Biochemist: The target is 5-formyltetrahydrofolate cyclo-ligase from Rhodospirillaceae: MAVPTQSPLPSGETSGGQSGGGGKTDLRREARALRRAAHSRSDGAAAGILRNFVEGVPWRSRAVIAGYWPISDEVDVRPLLDALAEQGCLLALPEVERRQQPLIFRRWSPGAPLEAGIHGTFHPLRESPSLRPDLVLVPLLAFDRRGGRLGYGGGYYDRTMAALRSEKEILTVGIAYAAQEMSELPTEPHDQRLDWIVTEDWALEALS

The starting design is a 71-residue minibinder: MDKVELYEFLAKQELNALKYYAKDEKEYKRLKRKAEREVKEERKKNKDPKIELKIAIKIVKKILRELRKEQ

In silico complex, binder last:
């Protein structure tokens, strides 16, 4: 069983003693521990998230849906992806093609081959065409009711959502265990908010 | 999709998710087939439009408990 490890925050925060500094590094450490614990107790969470998504989120058949391939303690969205494909949605999965750039979403169908990528991820074969999604499933370490999220520190989803939103209307949906909720996450001016959050307990349109 | 179709779809997806809990394809199909029969039997007894989904959730939870190594 692989130990789920995520890259630490990019360097550039305070150095030296590190004691008591806090900030996002400490918050990510706490959030990772909470997600790990939720994952270990998650019997049925993937199915609950599927039900709450399908019932509550305004998705459409035949929409282009960007999912993610679950790694580490992330919610397993594969049951949801199977269900959306059955309803005629076109699926895509993300590839980090270039560092510090938006993700490329490549066409993928359940059962199609994947290649290993950076950060322990998996993505469709490079010859698979890119798609522009209508709806993006977003993995995260923590969320709040306003659609704030704590990501892994690489900024890929923030850059990606900003780029997509500059070109078209999209729906972003954070996928998480309920225990990953935190009150009022710190935000920065360029952070992109989620439109919806779905957990095994509920689906919620974020407060704007 | 109307509400009846939605609940039937969700019930189907609840059982399909067993594929990610079963150890292999044969166990998955066996568990799914058994669960489908139980859902069908309970549907005959109850006209609640959500009955298939409610029973599918209950059955899957029971199956997951039985699959745990602790039992």
């Amino acid at each position: 069983m692989a130990v789920p490890t995520q890259s630490p925050l990019p360097s550039g925060e305070t150095s030296g003693g590190q004691s008591g500094g806090g900030g996002k590094t400490d918050l990510r450490r706490e959030a990772r521990a909470l997600r790990r614990a939720a994952h270990s107790r998650s019997d049925g969470a993937a199915a609950g998230i599927l039900r709450n998504f399908v019932e509550g989120v305004p998705w459409r058949s035949r929409a282009v849906i960007a999912g993610y391939w679950p790694i580490s303690d992330e919610v397993d969205v594969r049951p949801l992806l199977d269900a959306l494909a059955e309803q005629g949605c076109l699926l895509a999965l993300p590839e980090v093609e270039r560092r510090q750039q938006p993700l490329i979403f490549r066409r993928w169908s359940p059962g199609a081959p994947l290649e290993a990528g950076i950060h322990g991820t998996f993505h469709p074969l490079r010859e698979s065409p890119s798609l522009r999604p209508d709806l993006v499933l977003v993995p995260l370490l923590a969320f709040d009711r306003r659609g704030g999220r704590l990501g892994y520190g690489g900024g890929y989803y923030d850059r990606t959502m900003a780029a997509l939103r500059s070109e078209k209307e999209i729906l972003t949906v954070g996928i998480a265990y309920a225990a990953q909720e935190m009150s009022e996450l710190p935000t920065e001016p360029h952070d992109q908010r989620l439109d919806w959050i779905v957990t095994e307990d509920w689906a919620l349109e974020a407060l704007s | 999709m109307d509400k009846v179709e939605l609940y039937e779809f969700l019930a189907k997806q609840e059982l399909n998710a067993l594929k990610y809990y079963a150890k292999d394809e044969k166990e998955y199909k066996r568990l799914k087939r058994k669960a489908e029969r139980e859902v069908k039997e309970e549907r005959k007894k109850n006209k609640d439009p959500k009955i298939e989904l409610k029973i599918a959730i209950k059955i899957v939870k029971k199956i997951l408990r039985e699959l745990r190594k602790e039992q």

Where do they meet?

Structural biologist: The binder's first helix lies across target L50, R51, V54, P79 and A83, bordered by acidic D82 and E86. Its third helix reaches target R51 and the loop residue D43. All structures here are computed, so every effect on binding is a prediction rather than a measurement. Each trial is compared with the parent sequence, the best design so far.

Biochemist: What does Q13M do to target engagement?

Structural biologist: It probably strengthens it. Binder Q13 packs against target L50 and A83 and hydrogen-bonds to E86, whereas methionine lies against D82, A83 and E86. A flexible nonpolar chain may suit the surface around A83, although other contacts change too: binder Y21 gains a hydrogen bond to target D76, and binder E14 loses its salt bridge to target R51. Q13M enters the parent sequence.

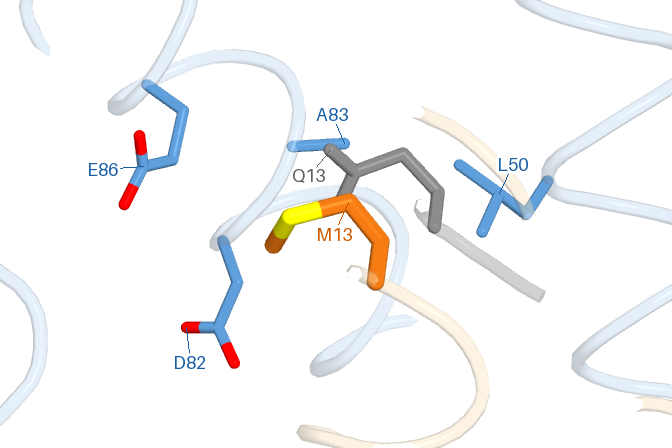
Q13M beside target L50, D82, A83 and E86, with the old side chain gray, the new one orange and target residues blue. Only one of the repeated predictions is pictured each time, with dashes for its possible hydrogen bonds; the text follows the consensus of the predictions, so the two can differ.

Biochemist: Does the binder bind better with R65K?

Structural biologist: No, it is predicted to bind about the same. Arginine forms a salt bridge with target D43, while lysine only grazes it. That bridge seems dispensable, perhaps because binder R68 also pairs with D43. R65 stays.

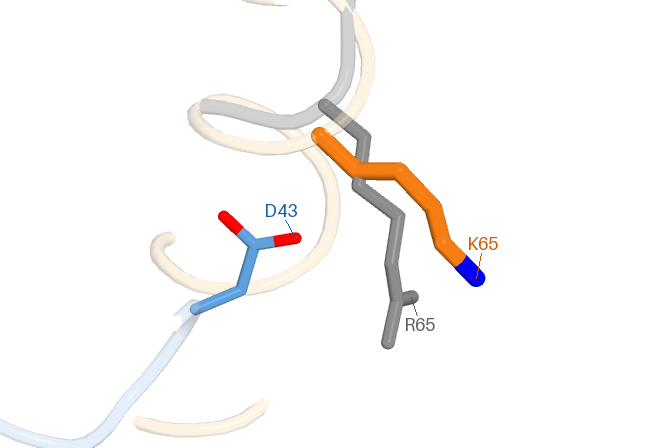
R65K beside target D43.

Biochemist: What happens to affinity with L10M?

Structural biologist: Predicted affinity falls sharply. Leucine nestles against target L50, R51 and V54. Methionine loses V54, and binder R68 loses its bridge to target D43. Both side chains are hydrophobic, so leucine's branched shape probably matters.

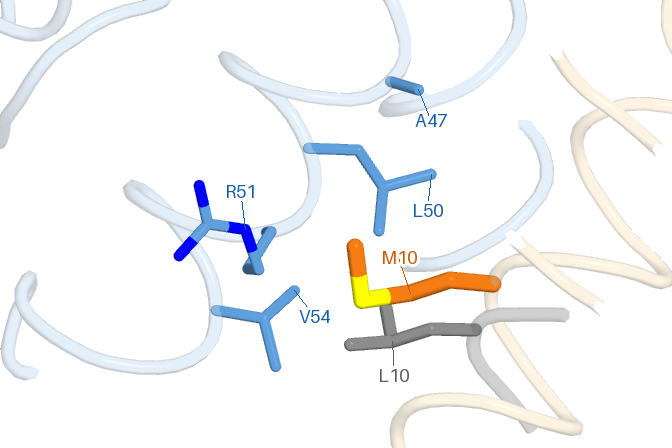
L10M among target A47, L50, R51 and V54.

Biochemist: How does E14R+K19F+I57G affect engagement?

Structural biologist: It is probably much weaker, and no reliable binding arrangement emerges. In the parent sequence, E14 rests on target A47, K19 pairs with target D82, and I57 skims target A47 and R51. Phenylalanine cannot form a salt bridge and glycine can destabilize a helix, but no substitution can be singled out.

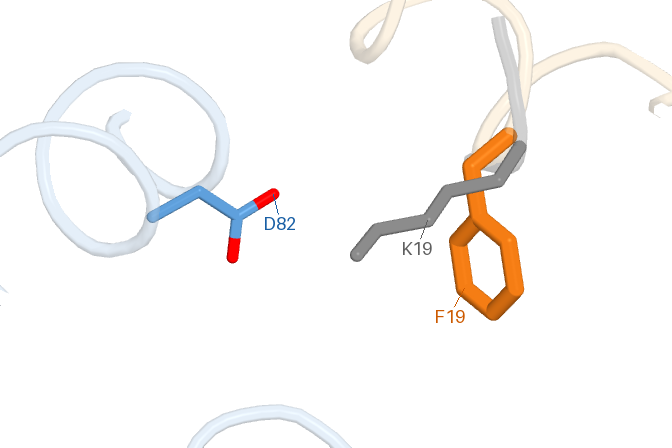
K19F beside target D82, with the variant laid onto the earlier design's pose.

Biochemist: Is binding better with F9Y?

Structural biologist: No, it is predicted to be far worse. Phenylalanine packs against target A83, E86 and Q87. Tyrosine keeps A83 and hydrogen-bonds to E86, but the binder shifts, separating its L10 from target V54 and its A17 from target P79. Accommodating the hydroxyl seems to cost packing elsewhere.

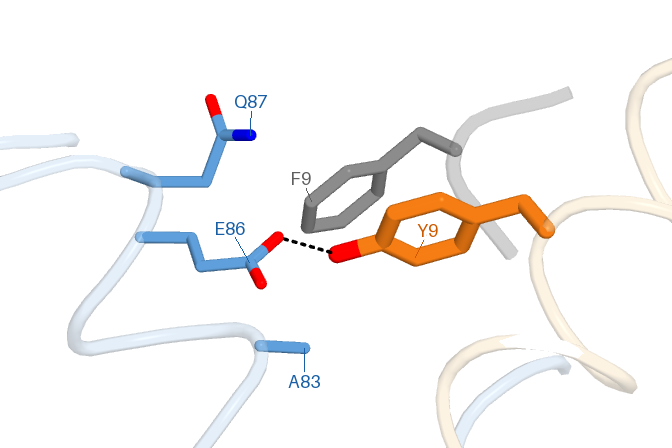
F9Y beside target A83, E86 and Q87.

Biochemist: What happens to affinity when K19R is introduced?

Structural biologist: Computed affinity falls. Lysine forms a salt bridge with target D82, whereas arginine finds no lasting partner. The charge is unchanged, so lysine's reach and geometry may fit better.

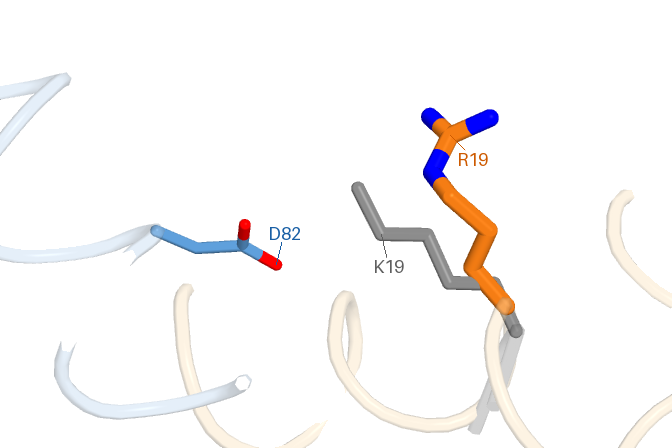
K19R beside target D82.

Biochemist: What do you expect of engagement with R68E?

Structural biologist: Probably weaker engagement. Arginine's salt bridge with target D43 disappears, and glutamate makes no stable contact. An acidic side chain near that aspartate is plausibly repelled.

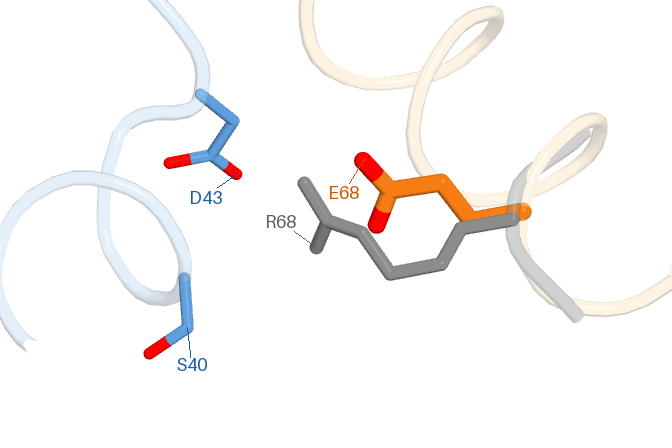
R68E near target S40 and D43.

Biochemist: Does F9V improve binding?

Structural biologist: No, predicted binding is far worse, with no dependable placement on the target. Valine is nonpolar, but probably too short to replace the ring's packing against target A83, E86 and Q87.

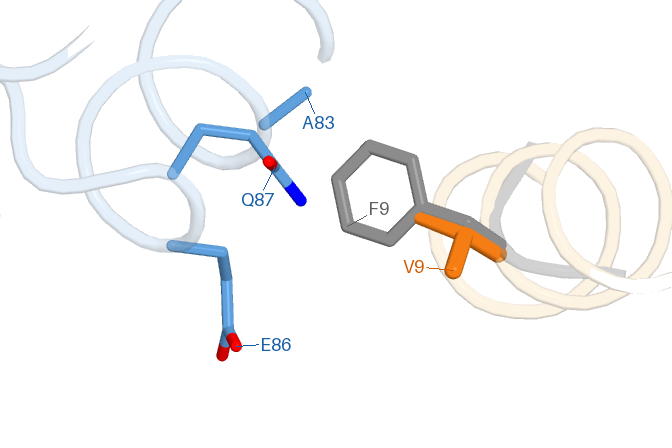
F9V near target A83, E86 and Q87, with the variant laid onto the earlier design's pose.

Biochemist: And affinity with F9H?

Structural biologist: Modelled affinity drops steeply, again without a credible pose. Histidine offers the same target patch a smaller, more polar ring. Together with tyrosine and valine, this suggests the position needs both phenylalanine's size and its nonpolar character.

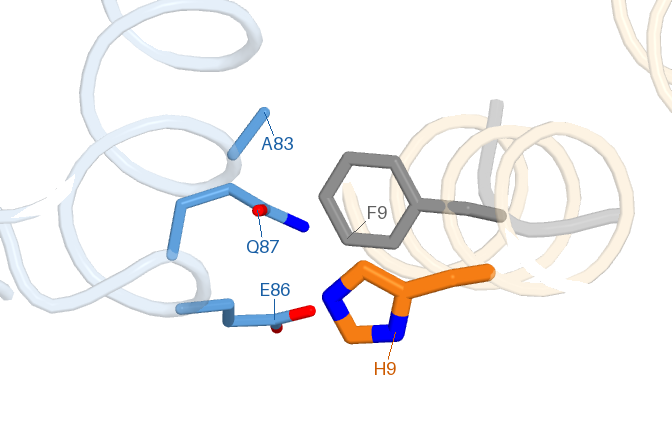
F9H near target A83, E86 and Q87.

Biochemist: What is the consequence of Y7N+A17L+R65L for engagement?

Structural biologist: Probably much weaker engagement. Position 7 loses its hydrogen bond to target E55, and position 65 its bridge to target D43. Leucine at 17 keeps alanine's contact with target P79 and adds A47, but binder Y20 loses packing against target D82. Crowding is possible, though the three effects cannot be separated.

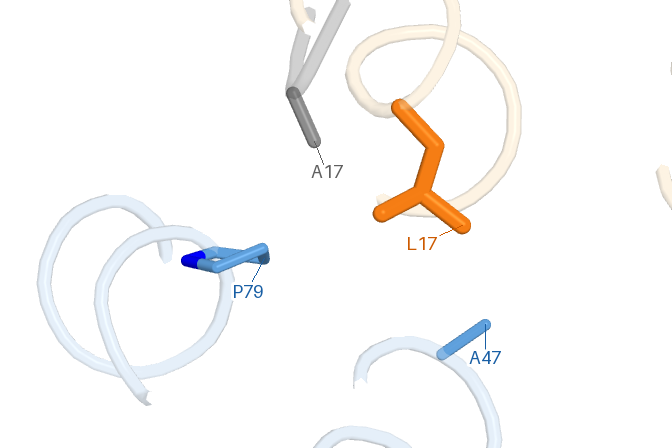
A17L beside target A47 and P79.

Biochemist: Does the binder bind better with E14T?

Structural biologist: Yes, the prediction is better. Glutamate packs against target A47, while threonine only brushes A47 and L50. Binder I57 now packs on target A47, binder L53 on target R51, and binder Y7 on target E55. A smaller, uncharged residue may let its neighbors settle closer. E14T joins the parent sequence.

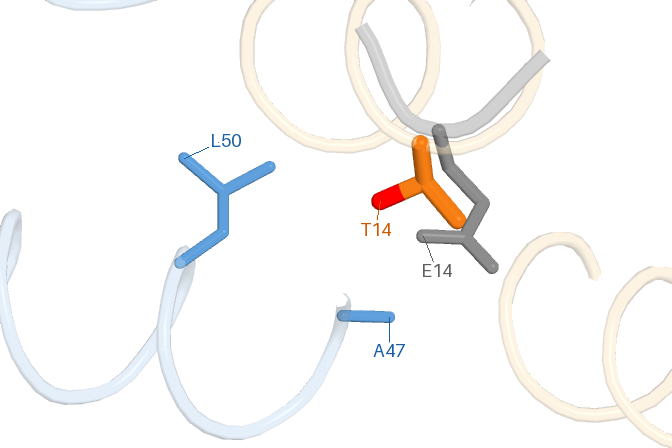
E14T beside target A47 and L50.

Biochemist: What does L15I do to affinity?

Structural biologist: Predicted affinity holds steady. Neither side chain keeps contact with the target. Binder M13 gains packing on target E86 while binder I57 loses it on target A47, with no evident net effect. L15 stays.

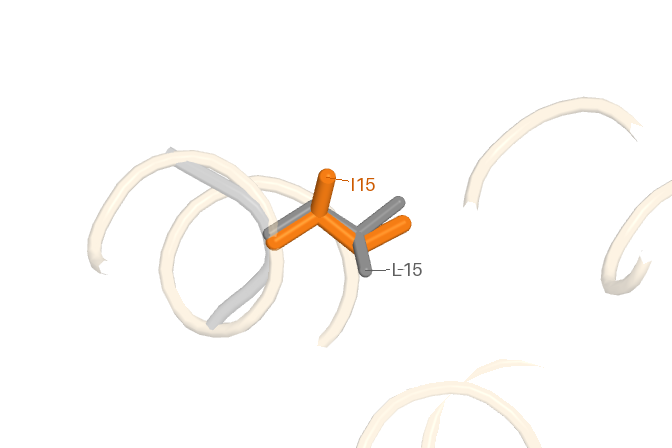
L15I, with no target residue close enough to be drawn.

Biochemist: What follows for engagement from L10R+A17K+I57H?

Structural biologist: It is probably far weaker, and the binder has no convincing pose. The original residues supply nonpolar packing: L10 on target L50, R51 and V54, A17 on target P79, and I57 on target A47. Charged or polar replacements plausibly suit those surfaces poorly, but their individual shares are unknown.

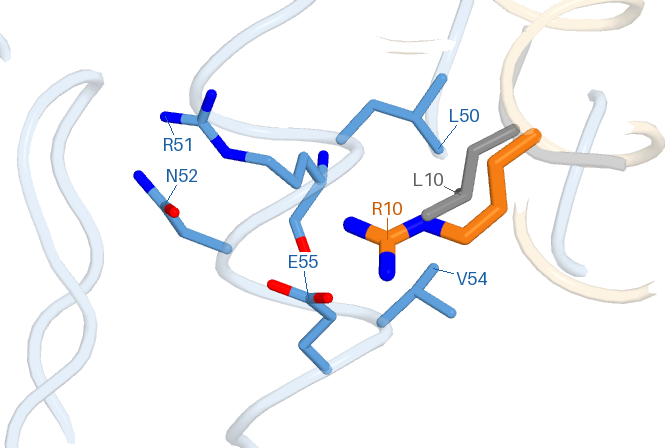
L10R near target L50, R51, N52, V54 and E55, with the variant laid onto the earlier design's pose.

Biochemist: Is binding better with A11I+L53A+K61A?

Structural biologist: Yes, it is predicted to be better. Position 11 has no persistent target contact either way. Binder L53 packs on target R51 and binder K61 on target D43 and G44, contacts the alanines barely retain. Meanwhile binder K50 gains a backbone hydrogen bond with target R51, binder Y20 packs on target P79, and binder M13 on target E86. Trimming the third helix may allow closer seating, but no single substitution can take the credit. All three enter the parent sequence.

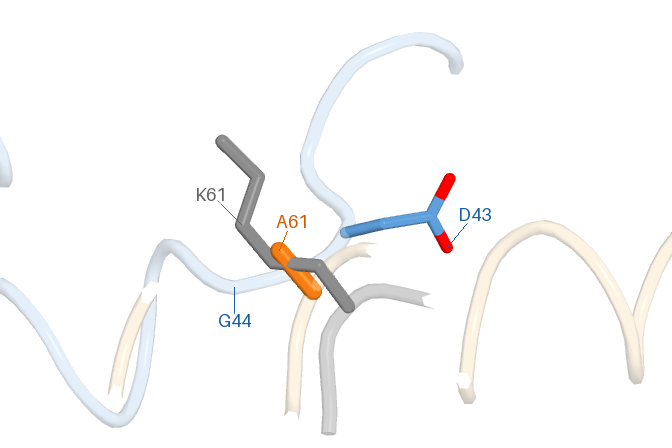
K61A beside target D43 and G44.

Biochemist: What happens to affinity with K12M+L64G+R68Y?

Structural biologist: Computed affinity falls sharply. Binder K12's bridge to target E86 goes, as do L64's packing and R68's bridge at target D43, and no replacement holds a contact. Binder K50 also trades its hydrogen bond with target R51 for a close approach of like charges. Losing the R68 bridge fits the R68E result, though all three substitutions may contribute.

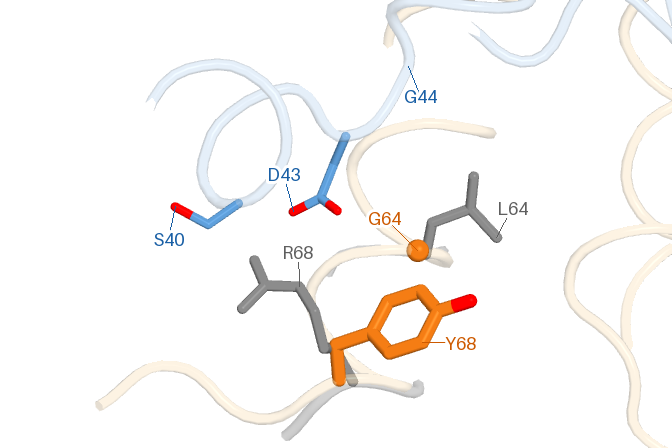
L64G+R68Y near target S40, D43 and G44.

Biochemist: How does engagement respond to L10F?

Structural biologist: It probably weakens. The ring keeps target R51 and V54 but exchanges L50 for E55, and binder K50 loses its hydrogen bond to target R51. Like methionine, phenylalanine seems unable to cover target L50 and V54 together as leucine does.

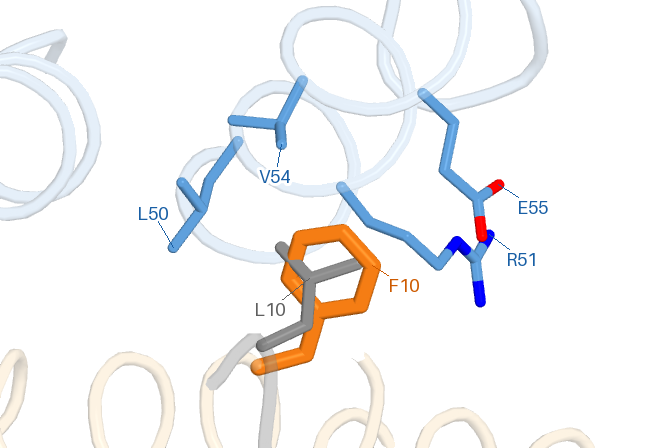
L10F among target L50, R51, V54 and E55.

Biochemist: Does the binder bind better with K54A?

Structural biologist: No, about the same in the prediction. Lysine and alanine both make only marginal contact with target R51, so there seems little to gain or lose. Binder K54 stays.

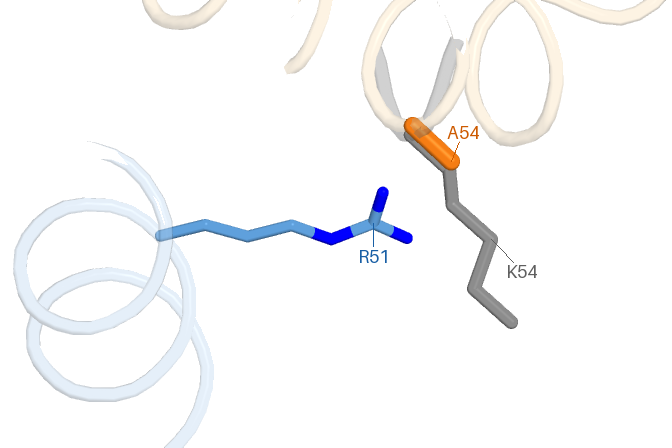
K54A beside target R51.

Biochemist: Which design is best overall?

Structural biologist: The one carrying A11I+Q13M+E14T+L53A+K61A, which is predicted to bind far better than the start and has a confidently modelled interface: MDKVELYEFLIKMTLNALKYYAKDEKEYKRLKRKAEREVKEERKKNKDPKIEAKIAIKIVAKILRELRKEQ

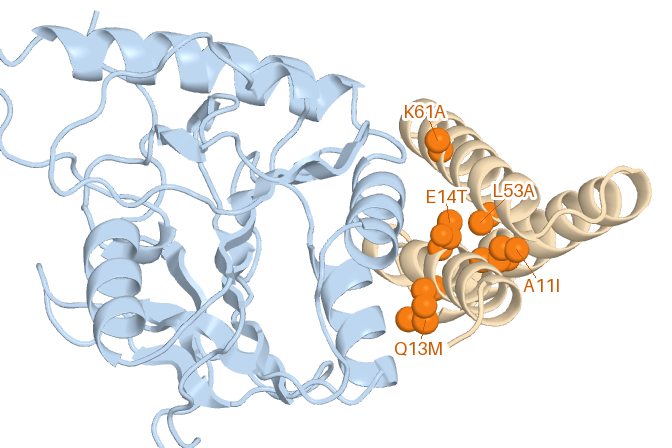
The whole final complex, with the target pale blue, the binder pale orange and side chains that differ from the start as orange spheres.

Biochemist: So what does this target want from a binder?

Structural biologist: The predictions favor closely fitted nonpolar side chains on the first helix: F9 against target A83, E86 and Q87, L10 across target L50, R51 and V54, and M13 beside target A83. They favor positive partners for the target's acids, most clearly binder K19 for D82 and binder R68 for D43, with binder K12 also pairing with E86. In the best model, binder tyrosines 7, 20 and 21 hydrogen-bond to target E55, D82 and D76, respectively, while binder A17 rests on target P79, I57 on A47, G48 and R51, and L64 on D43.

Small, uncharged threonine is favored at binder position 14, as are alanines at 53 and 61, though those appear only together with I11. The predictions argue against shrinking F9 or making it polar, reshaping L10, replacing K19 even with arginine, and putting an acid at binder position 68.